# Substitutions in a minibinder against an FCP1 homology domain-containing protein

The target is an FCP1 homology domain-containing protein from Candidatus Levybacteria.

Target sequence: MKLSSKKPIVLFDIDYTLFDTALFKQSGLSMHKIYAEVTQTLDGLNNFATLGIFSKGETQFQKTKLEKTGMAKFFKEENVHIFDNKDANLIKIIDKYKGLKIFIIDDKLEILYSAKMYMDQLFTIWVKRGWYAENQKAIPDFIPDAEVENLSDVVRIVKSNV

Starting binder sequence: QSEHEIEEIEERLLALMAELDDEIDEFEFLIENENPEVQEEEIEARIQDLAERIMEVIEELEENQ

All structures and binding outcomes here are computed, not measured.

## Trial 1: E to A at position 19

Introducing E to A at position 19 into the starting binder greatly increases its predicted affinity for the target.

In the binder's first helix, E19 lies against target L29. A19 keeps that contact and also meets target F61. Elsewhere, binder A15 reaches target F61, binder E23 settles against target K25, and binder E26 gains a hydrogen bond to target Y16, while binder D22 loses its salt bridge with target K25. A small nonpolar side chain probably suits this hydrophobic patch better than a charged one. This variant becomes the template, the design on which further substitutions are made.

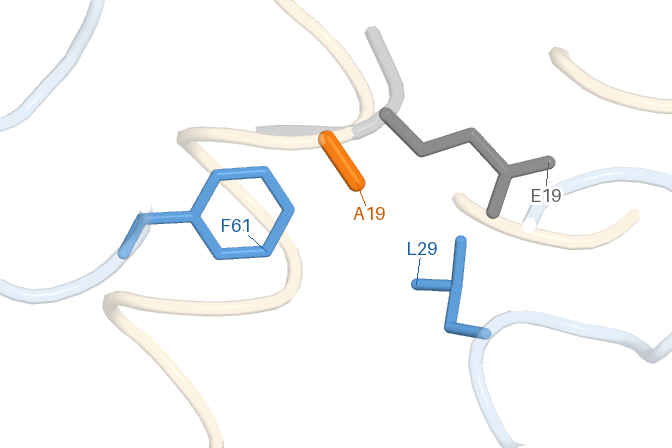
E to A at position 19 beside target L29 and F61, with the old side chain in gray, the new one in orange and target residues in blue. Dashes in these pictures mark polar contacts in a single prediction; some don't hold up in repeat predictions, and the text doesn't count them.

## Trial 2: A to V at position 19 and E to R at position 32

The variant carrying A to V at position 19 and E to R at position 32 is predicted to bind far more loosely than the template.

Binder A19 sits against target L29 and F61, while binder E32 only grazes target K137. The variant cannot be placed reliably, so its contacts are unknown. Branched valine may crowd a spot that fits alanine, but the two effects cannot be separated. Neither substitution is kept.

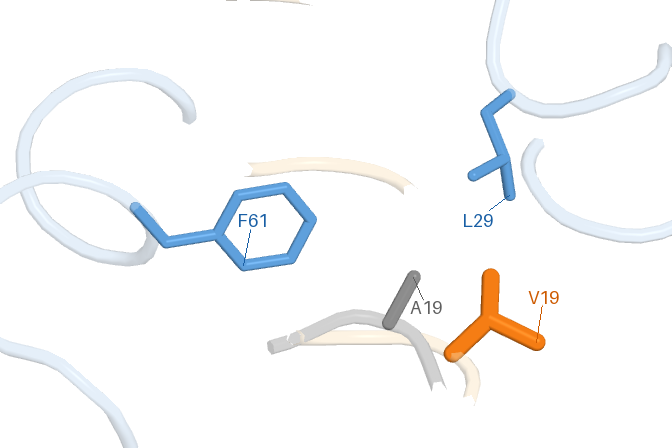
A to V at position 19, with target L29 and F61.

## Trial 3: E to Q at position 26 and N to Q at position 33

With E to Q at position 26 and N to Q at position 33, the binder is expected to bind more tightly.

Binder Q26 keeps the glutamate's hydrogen bond to target Y16 and its contact with target W131 and Y132. It gives up a salt bridge with target K25 and adds a backbone hydrogen bond to Y132. Binder Q33 rests less on target Q136 and K137 than N33 does, but retains the hydrogen bond to the K137 backbone and adds one from its own backbone.

A neutral amide may be easier to bury among aromatic rings than a carboxylate, though either substitution could account for the gain. Both enter the template.

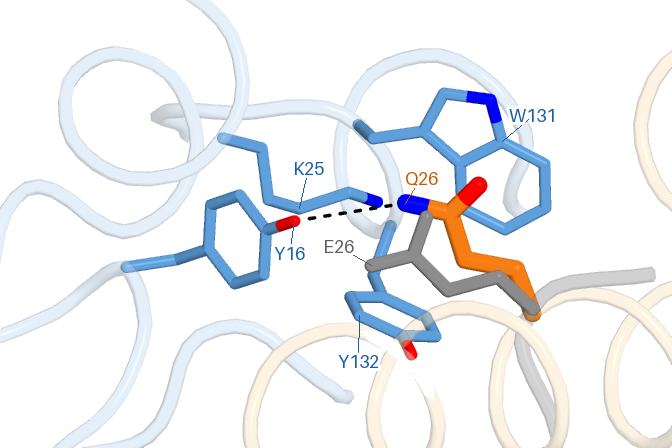
E to Q at position 26, with target Y16, K25, W131 and Y132.

## Trial 4: L to Q at position 16

Introducing L to Q at position 16 sharply lowers the binder's predicted affinity.

Binder L16 makes a hydrophobic contact with target L29, which Q16 hardly reaches. Binder E23 also loses its hold on target K25. A polar amide appears to be a poor replacement in a pairing of leucines, and the template keeps L16.

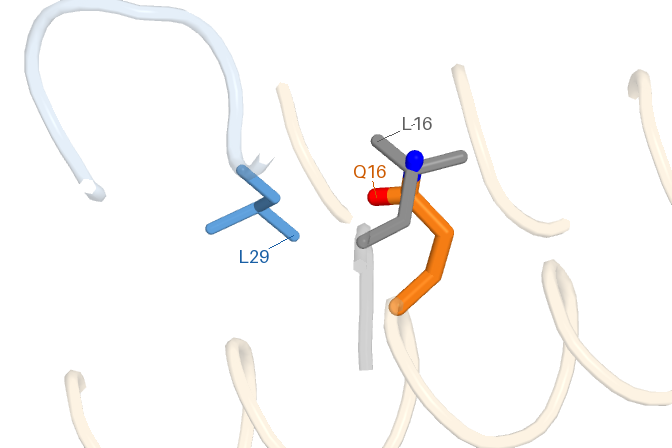
L to Q at position 16, with target L29.

## Trial 5: A to N at position 18

The substitution A to N at position 18 is predicted to leave the binder looser than the template.

Binder A18 nestles against target F24 and F61. N18 holds on to F61 but loses F24, and binder E23 comes away from target K25. Phenylalanine rings offer an amide no good hydrogen-bonding partner, which may explain the preference for alanine. A18 stays.

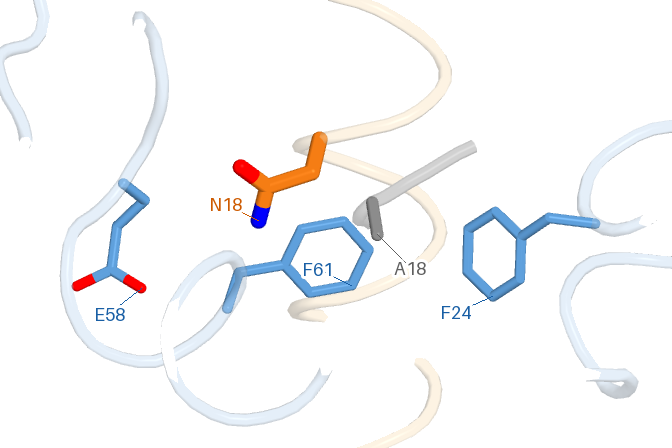
A to N at position 18, with target F24, E58 and F61.

## Trial 6: E to R at position 32

With E to R at position 32 alone, the binder is expected to bind less tightly.

Neither residue holds a lasting contact with the target. The difference appears next door, where binder Q33 loses the hydrogen bond from its backbone to target K137 and gains one to the backbone of target N135. Reversing the charge may disturb this end of the helix indirectly. The template keeps E32.

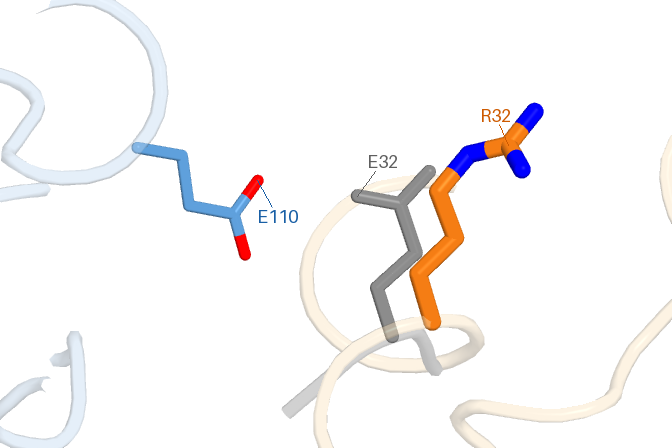
E to R at position 32, with target E110.

## Trial 7: Q to F at position 33

Introducing Q to F at position 33 causes a large drop in predicted affinity.

Binder Q33 is tied to target K137 by hydrogen bonds involving both backbones. F33 leans on K137 but makes none of those bonds. This target loop seems to favor a polar partner over added hydrophobic surface, so Q33 remains.

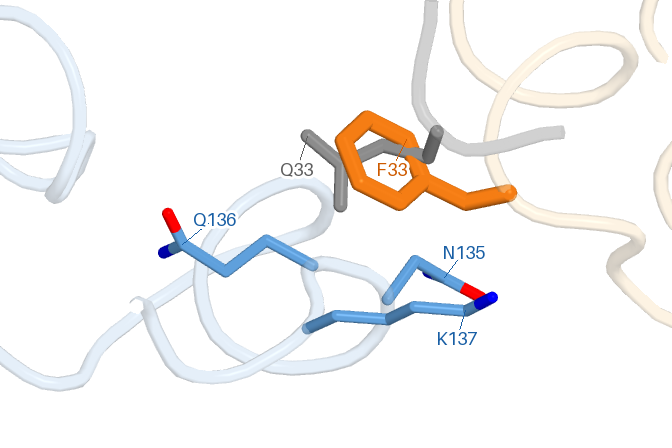
Q to F at position 33, with target N135, Q136 and K137.

## Trial 8: D to L at position 25

A binder with D to L at position 25 is predicted to be much looser than the template.

Binder D25, in the first helix, forms a salt bridge with K56 on a target strand. Leucine cannot pair with that charge, and the modelled variant finds no dependable position on the target. The salt bridge may therefore help anchor the helix. D25 is retained.

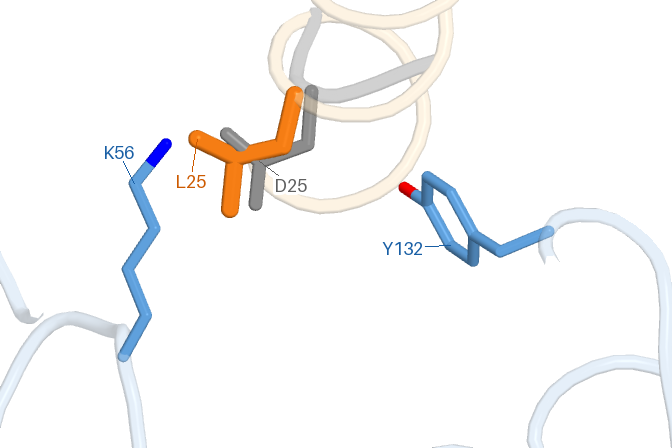
D to L at position 25, with the variant laid onto the template's pose beside target K56 and Y132.

## Trial 9: E to W at position 34

With E to W at position 34, the binder is expected to bind far less tightly.

Binder E34, in the loop between the helices, only brushes target K137. W34 makes a backbone hydrogen bond to that lysine, so the contacts do not explain the loss. Removing a negative charge near K137, or putting a bulky ring in the loop, could be responsible. The template is unchanged.

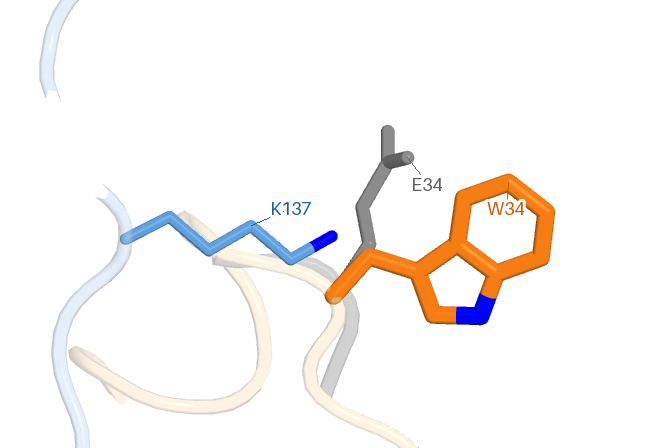
E to W at position 34, with target K137.

## Trial 10: D to L at position 25 and I to K at position 43

Introducing D to L at position 25 together with I to K at position 43 greatly reduces predicted affinity.

In the template, binder D25 pairs with target K56, and I43 in the binder's second helix lies against target W131. The variant has no trustworthy bound arrangement. Since L25 alone has the same effect, the trial says little about K43. Both substitutions are dropped.

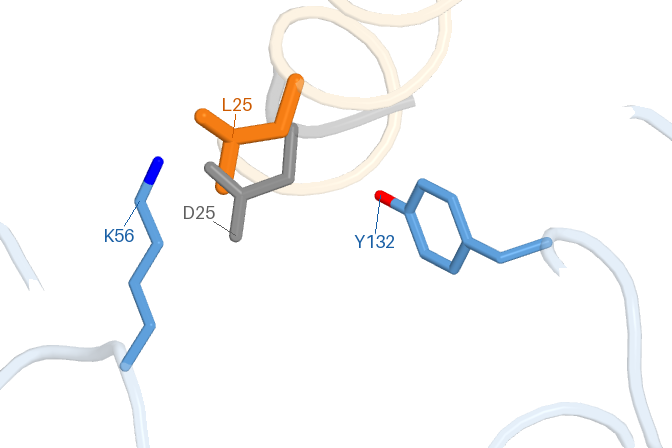
D to L at position 25, with target K56 and Y132.

## Trial 11: Q to W at position 39

The variant with Q to W at position 39 is predicted to bind more loosely than the template.

From the binder's loop, Q39 hydrogen bonds to target W131 and N135. W39 loses those bonds and forms no stable contact in their place. Glutamine's flexible arm and amide probably reach these partners in a way that a rigid ring cannot. Q39 stays.

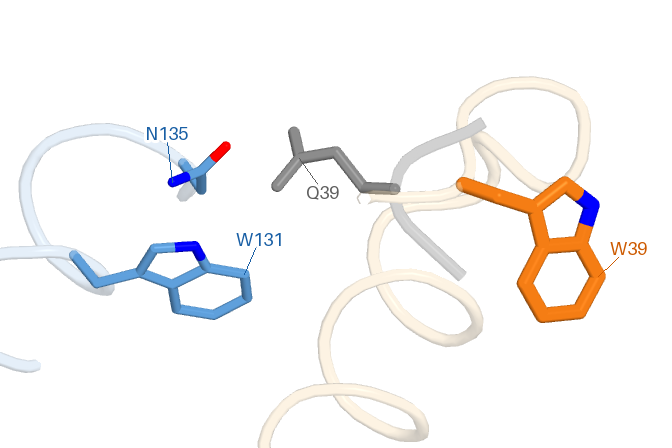
Q to W at position 39, with target W131 and N135.

## Trial 12: D to I at position 22 and Q to M at position 26

With D to I at position 22 and Q to M at position 26, the binder is expected to bind less tightly.

In the template, binder D22 hydrogen bonds to target Y16 and Y132 and forms a salt bridge with target K25. I22 offers only nonpolar contact, with target K25 and L29. Binder M26 lies against target K25, W131 and Y132 but lacks the hydrogen bonds of Q26. Binder N35 gains contact with target K137, while binder E23 loses K25.

Hydrophobic contact apparently fails to replace the polar network, although the cost of each substitution is unknown. Neither is carried forward.

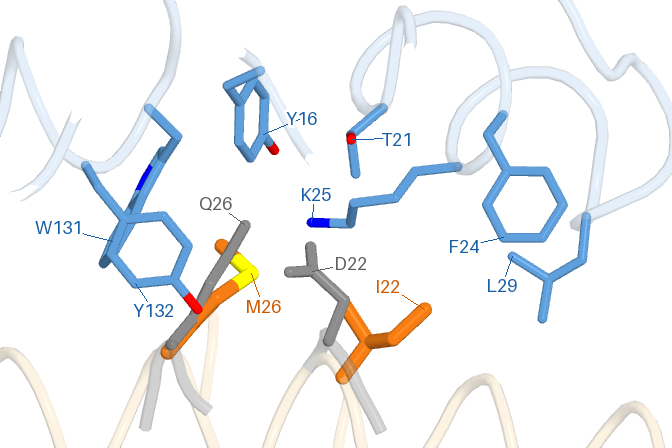
D to I at position 22 and Q to M at position 26, with target Y16, T21, F24, K25, L29, W131 and Y132.

## Trial 13: Q to K at position 26

Introducing Q to K at position 26 decreases predicted affinity by a wide margin.

Binder K26 still lies against target W131 and Y132, but the hydrogen bonds to target Y16 and Y132 disappear and the whole binder shifts. Binder A18 moves from target F61 to L29, binder A19 leaves L29, and binder E23 leaves target K25. Binder E34 picks up a backbone hydrogen bond to target K137.

Lysine's side chain cannot accept a hydrogen bond, and it brings positive charge near target K25, either of which could unseat the helix. The template keeps Q26.

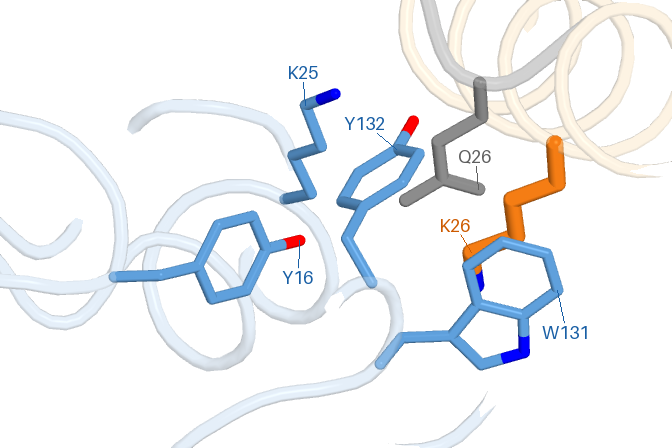
Q to K at position 26, with target Y16, K25, W131 and Y132.

## Trial 14: E to S at position 11 and D to E at position 22

Combining E to S at position 11 with D to E at position 22 is predicted to give a looser binder than the template.

Binder E11 has only a marginal contact with target K68, and S11 has no consistent partner. Binder E22 abandons the aspartate's partners, target Y16, K25 and Y132. It instead meets target F61 and forms a salt bridge with target K65, close to the like charge of target D15. The longer side chain may not fit the original site, though S11 could also contribute. Neither substitution is adopted.

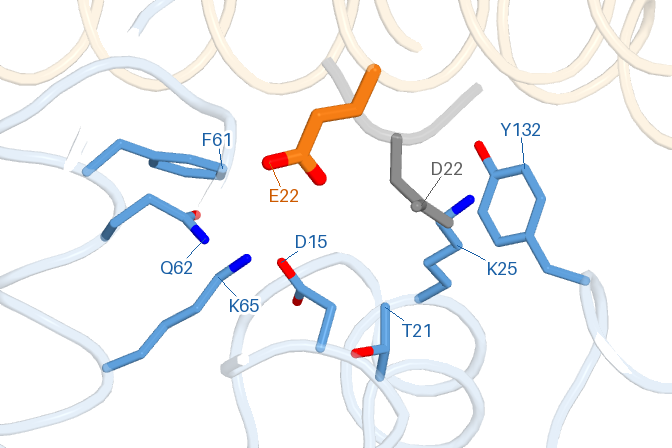
D to E at position 22, with target D15, T21, K25, F61, Q62, K65 and Y132.

## Trial 15: L to F at position 30

With L to F at position 30, the binder is expected to bind less tightly.

Binder L30, in the first helix, rests against target W131. F30 might seem suited to stacking with tryptophan, yet it makes no persistent contact with the target. The ring may be too bulky to settle there. The template remains as it is.

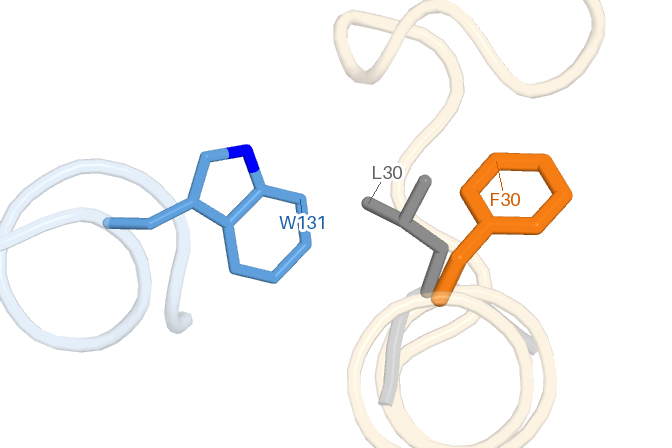
L to F at position 30, with target W131.

## Trial 16: E to D at position 11 and R to H at position 53

Introducing E to D at position 11 and R to H at position 53 decreases predicted affinity.

Binder E11 just reaches target K68, and R53 in the binder's second helix just reaches target L29. Neither shorter replacement keeps a regular contact. Such faint contacts explain little, although both new residues are also generally less favorable in helices. Both substitutions are discarded.

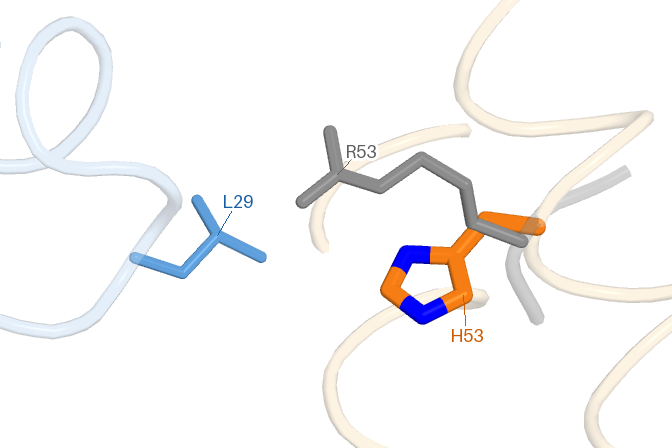
R to H at position 53, with target L29.

## Trial 17: D to G at position 21 and D to F at position 25

The variant with D to G at position 21 and D to F at position 25 is predicted to be far looser than the template.

Binder D21 lies against target F61, and binder D25 pairs with target K56. With both replaced, the binder's placement becomes uncertain. This resembles the other trials that remove the charge at position 25, but glycine may also destabilize the helix. Both aspartates stay.

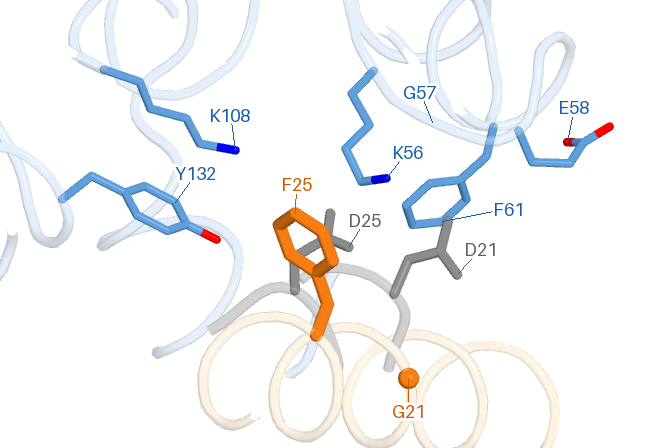
D to G at position 21 and D to F at position 25, with target K56, G57, E58, F61, K108 and Y132.

## Trial 18: M to R at position 17 and D to E at position 22

With M to R at position 17 and D to E at position 22, the binder is expected to bind much less tightly.

Binder M17 lies against target F61, a contact that R17 does not sustain. Binder E22 keeps a hydrogen bond to target Y16 but loses target Y132 and K25, and binder E23 loses K25 too. Both the hydrophobic patch and the polar network are disturbed, so the loss cannot be assigned to one substitution. Neither enters the template.

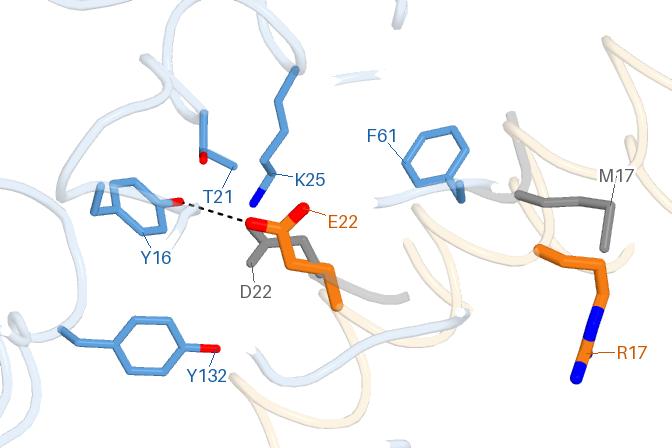
M to R at position 17 and D to E at position 22, with target Y16, T21, K25, F61 and Y132.

## Trial 19: L to A at position 30 and E to D at position 37

Introducing L to A at position 30 and E to D at position 37 increases the binder's predicted affinity.

Binder A30 has much less contact with target W131 than L30 does, and neither residue at binder loop position 37 engages the target consistently. Meanwhile, binder D22 gains a backbone hydrogen bond to target Y132. Less bulk at position 30 may let the helix settle, which would also fit the result with phenylalanine, but an effect of D37 on the loop is possible. Both substitutions join the template.

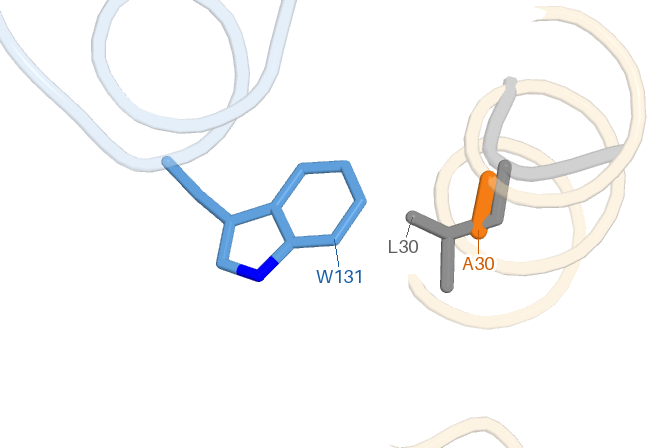
L to A at position 30, with target W131.

## The final design

The template from trial 19 is the best design overall. It carries E to A at position 19, E to Q at position 26, L to A at position 30, N to Q at position 33 and E to D at position 37. It is predicted to bind far more tightly than the starting binder, and its interface is modelled with confidence.

Final binder sequence: QSEHEIEEIEERLLALMAALDDEIDQFEFAIEQENPDVQEEEIEARIQDLAERIMEVIEELEENQ

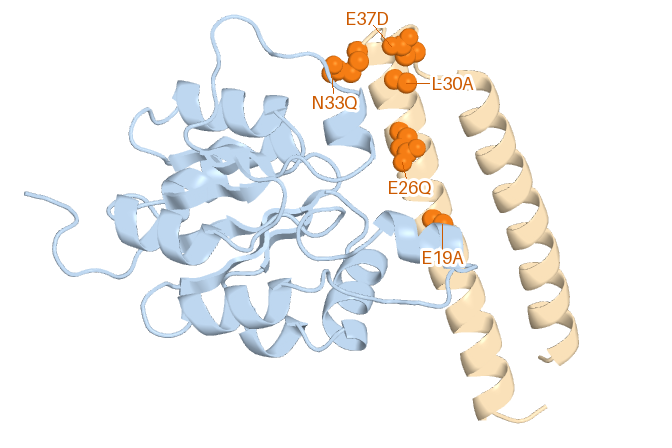
The final complex, with the target in pale blue, the binder in pale orange and the side chains that differ from the start as orange spheres.

## What this target wants from a binder

The predictions favor a helix that presents nonpolar side chains to target F24, L29 and F61. Binder L14, A15, L16, M17, A18 and A19 cover this patch, with leucine preferred over glutamine at position 16 and alanine favored at 18 and 19.

Further along, they favor precisely placed polar groups. Binder D22 and Q26 hydrogen bond to target Y16 and Y132, binder D22 and E23 pair with target K25, and binder D25 pairs with target K56. Every variant lacking D25 loses a reliable placement, and every variant replacing D22 has lower predicted affinity, though D22 is never changed alone.

Around target W131 and the stretch from N135 to K137, binder F29 and V38 supply nonpolar contact, while binder Q33 and N35 hydrogen bond to the target backbone. A small residue appears to suit binder position 30, although alanine is tested only alongside D37.

The predictions disfavor aromatic replacements at binder positions 30, 33, 34 and 39, positive charge at 26 and 32, and trading the central hydrogen bonds and salt bridges for hydrophobic contact.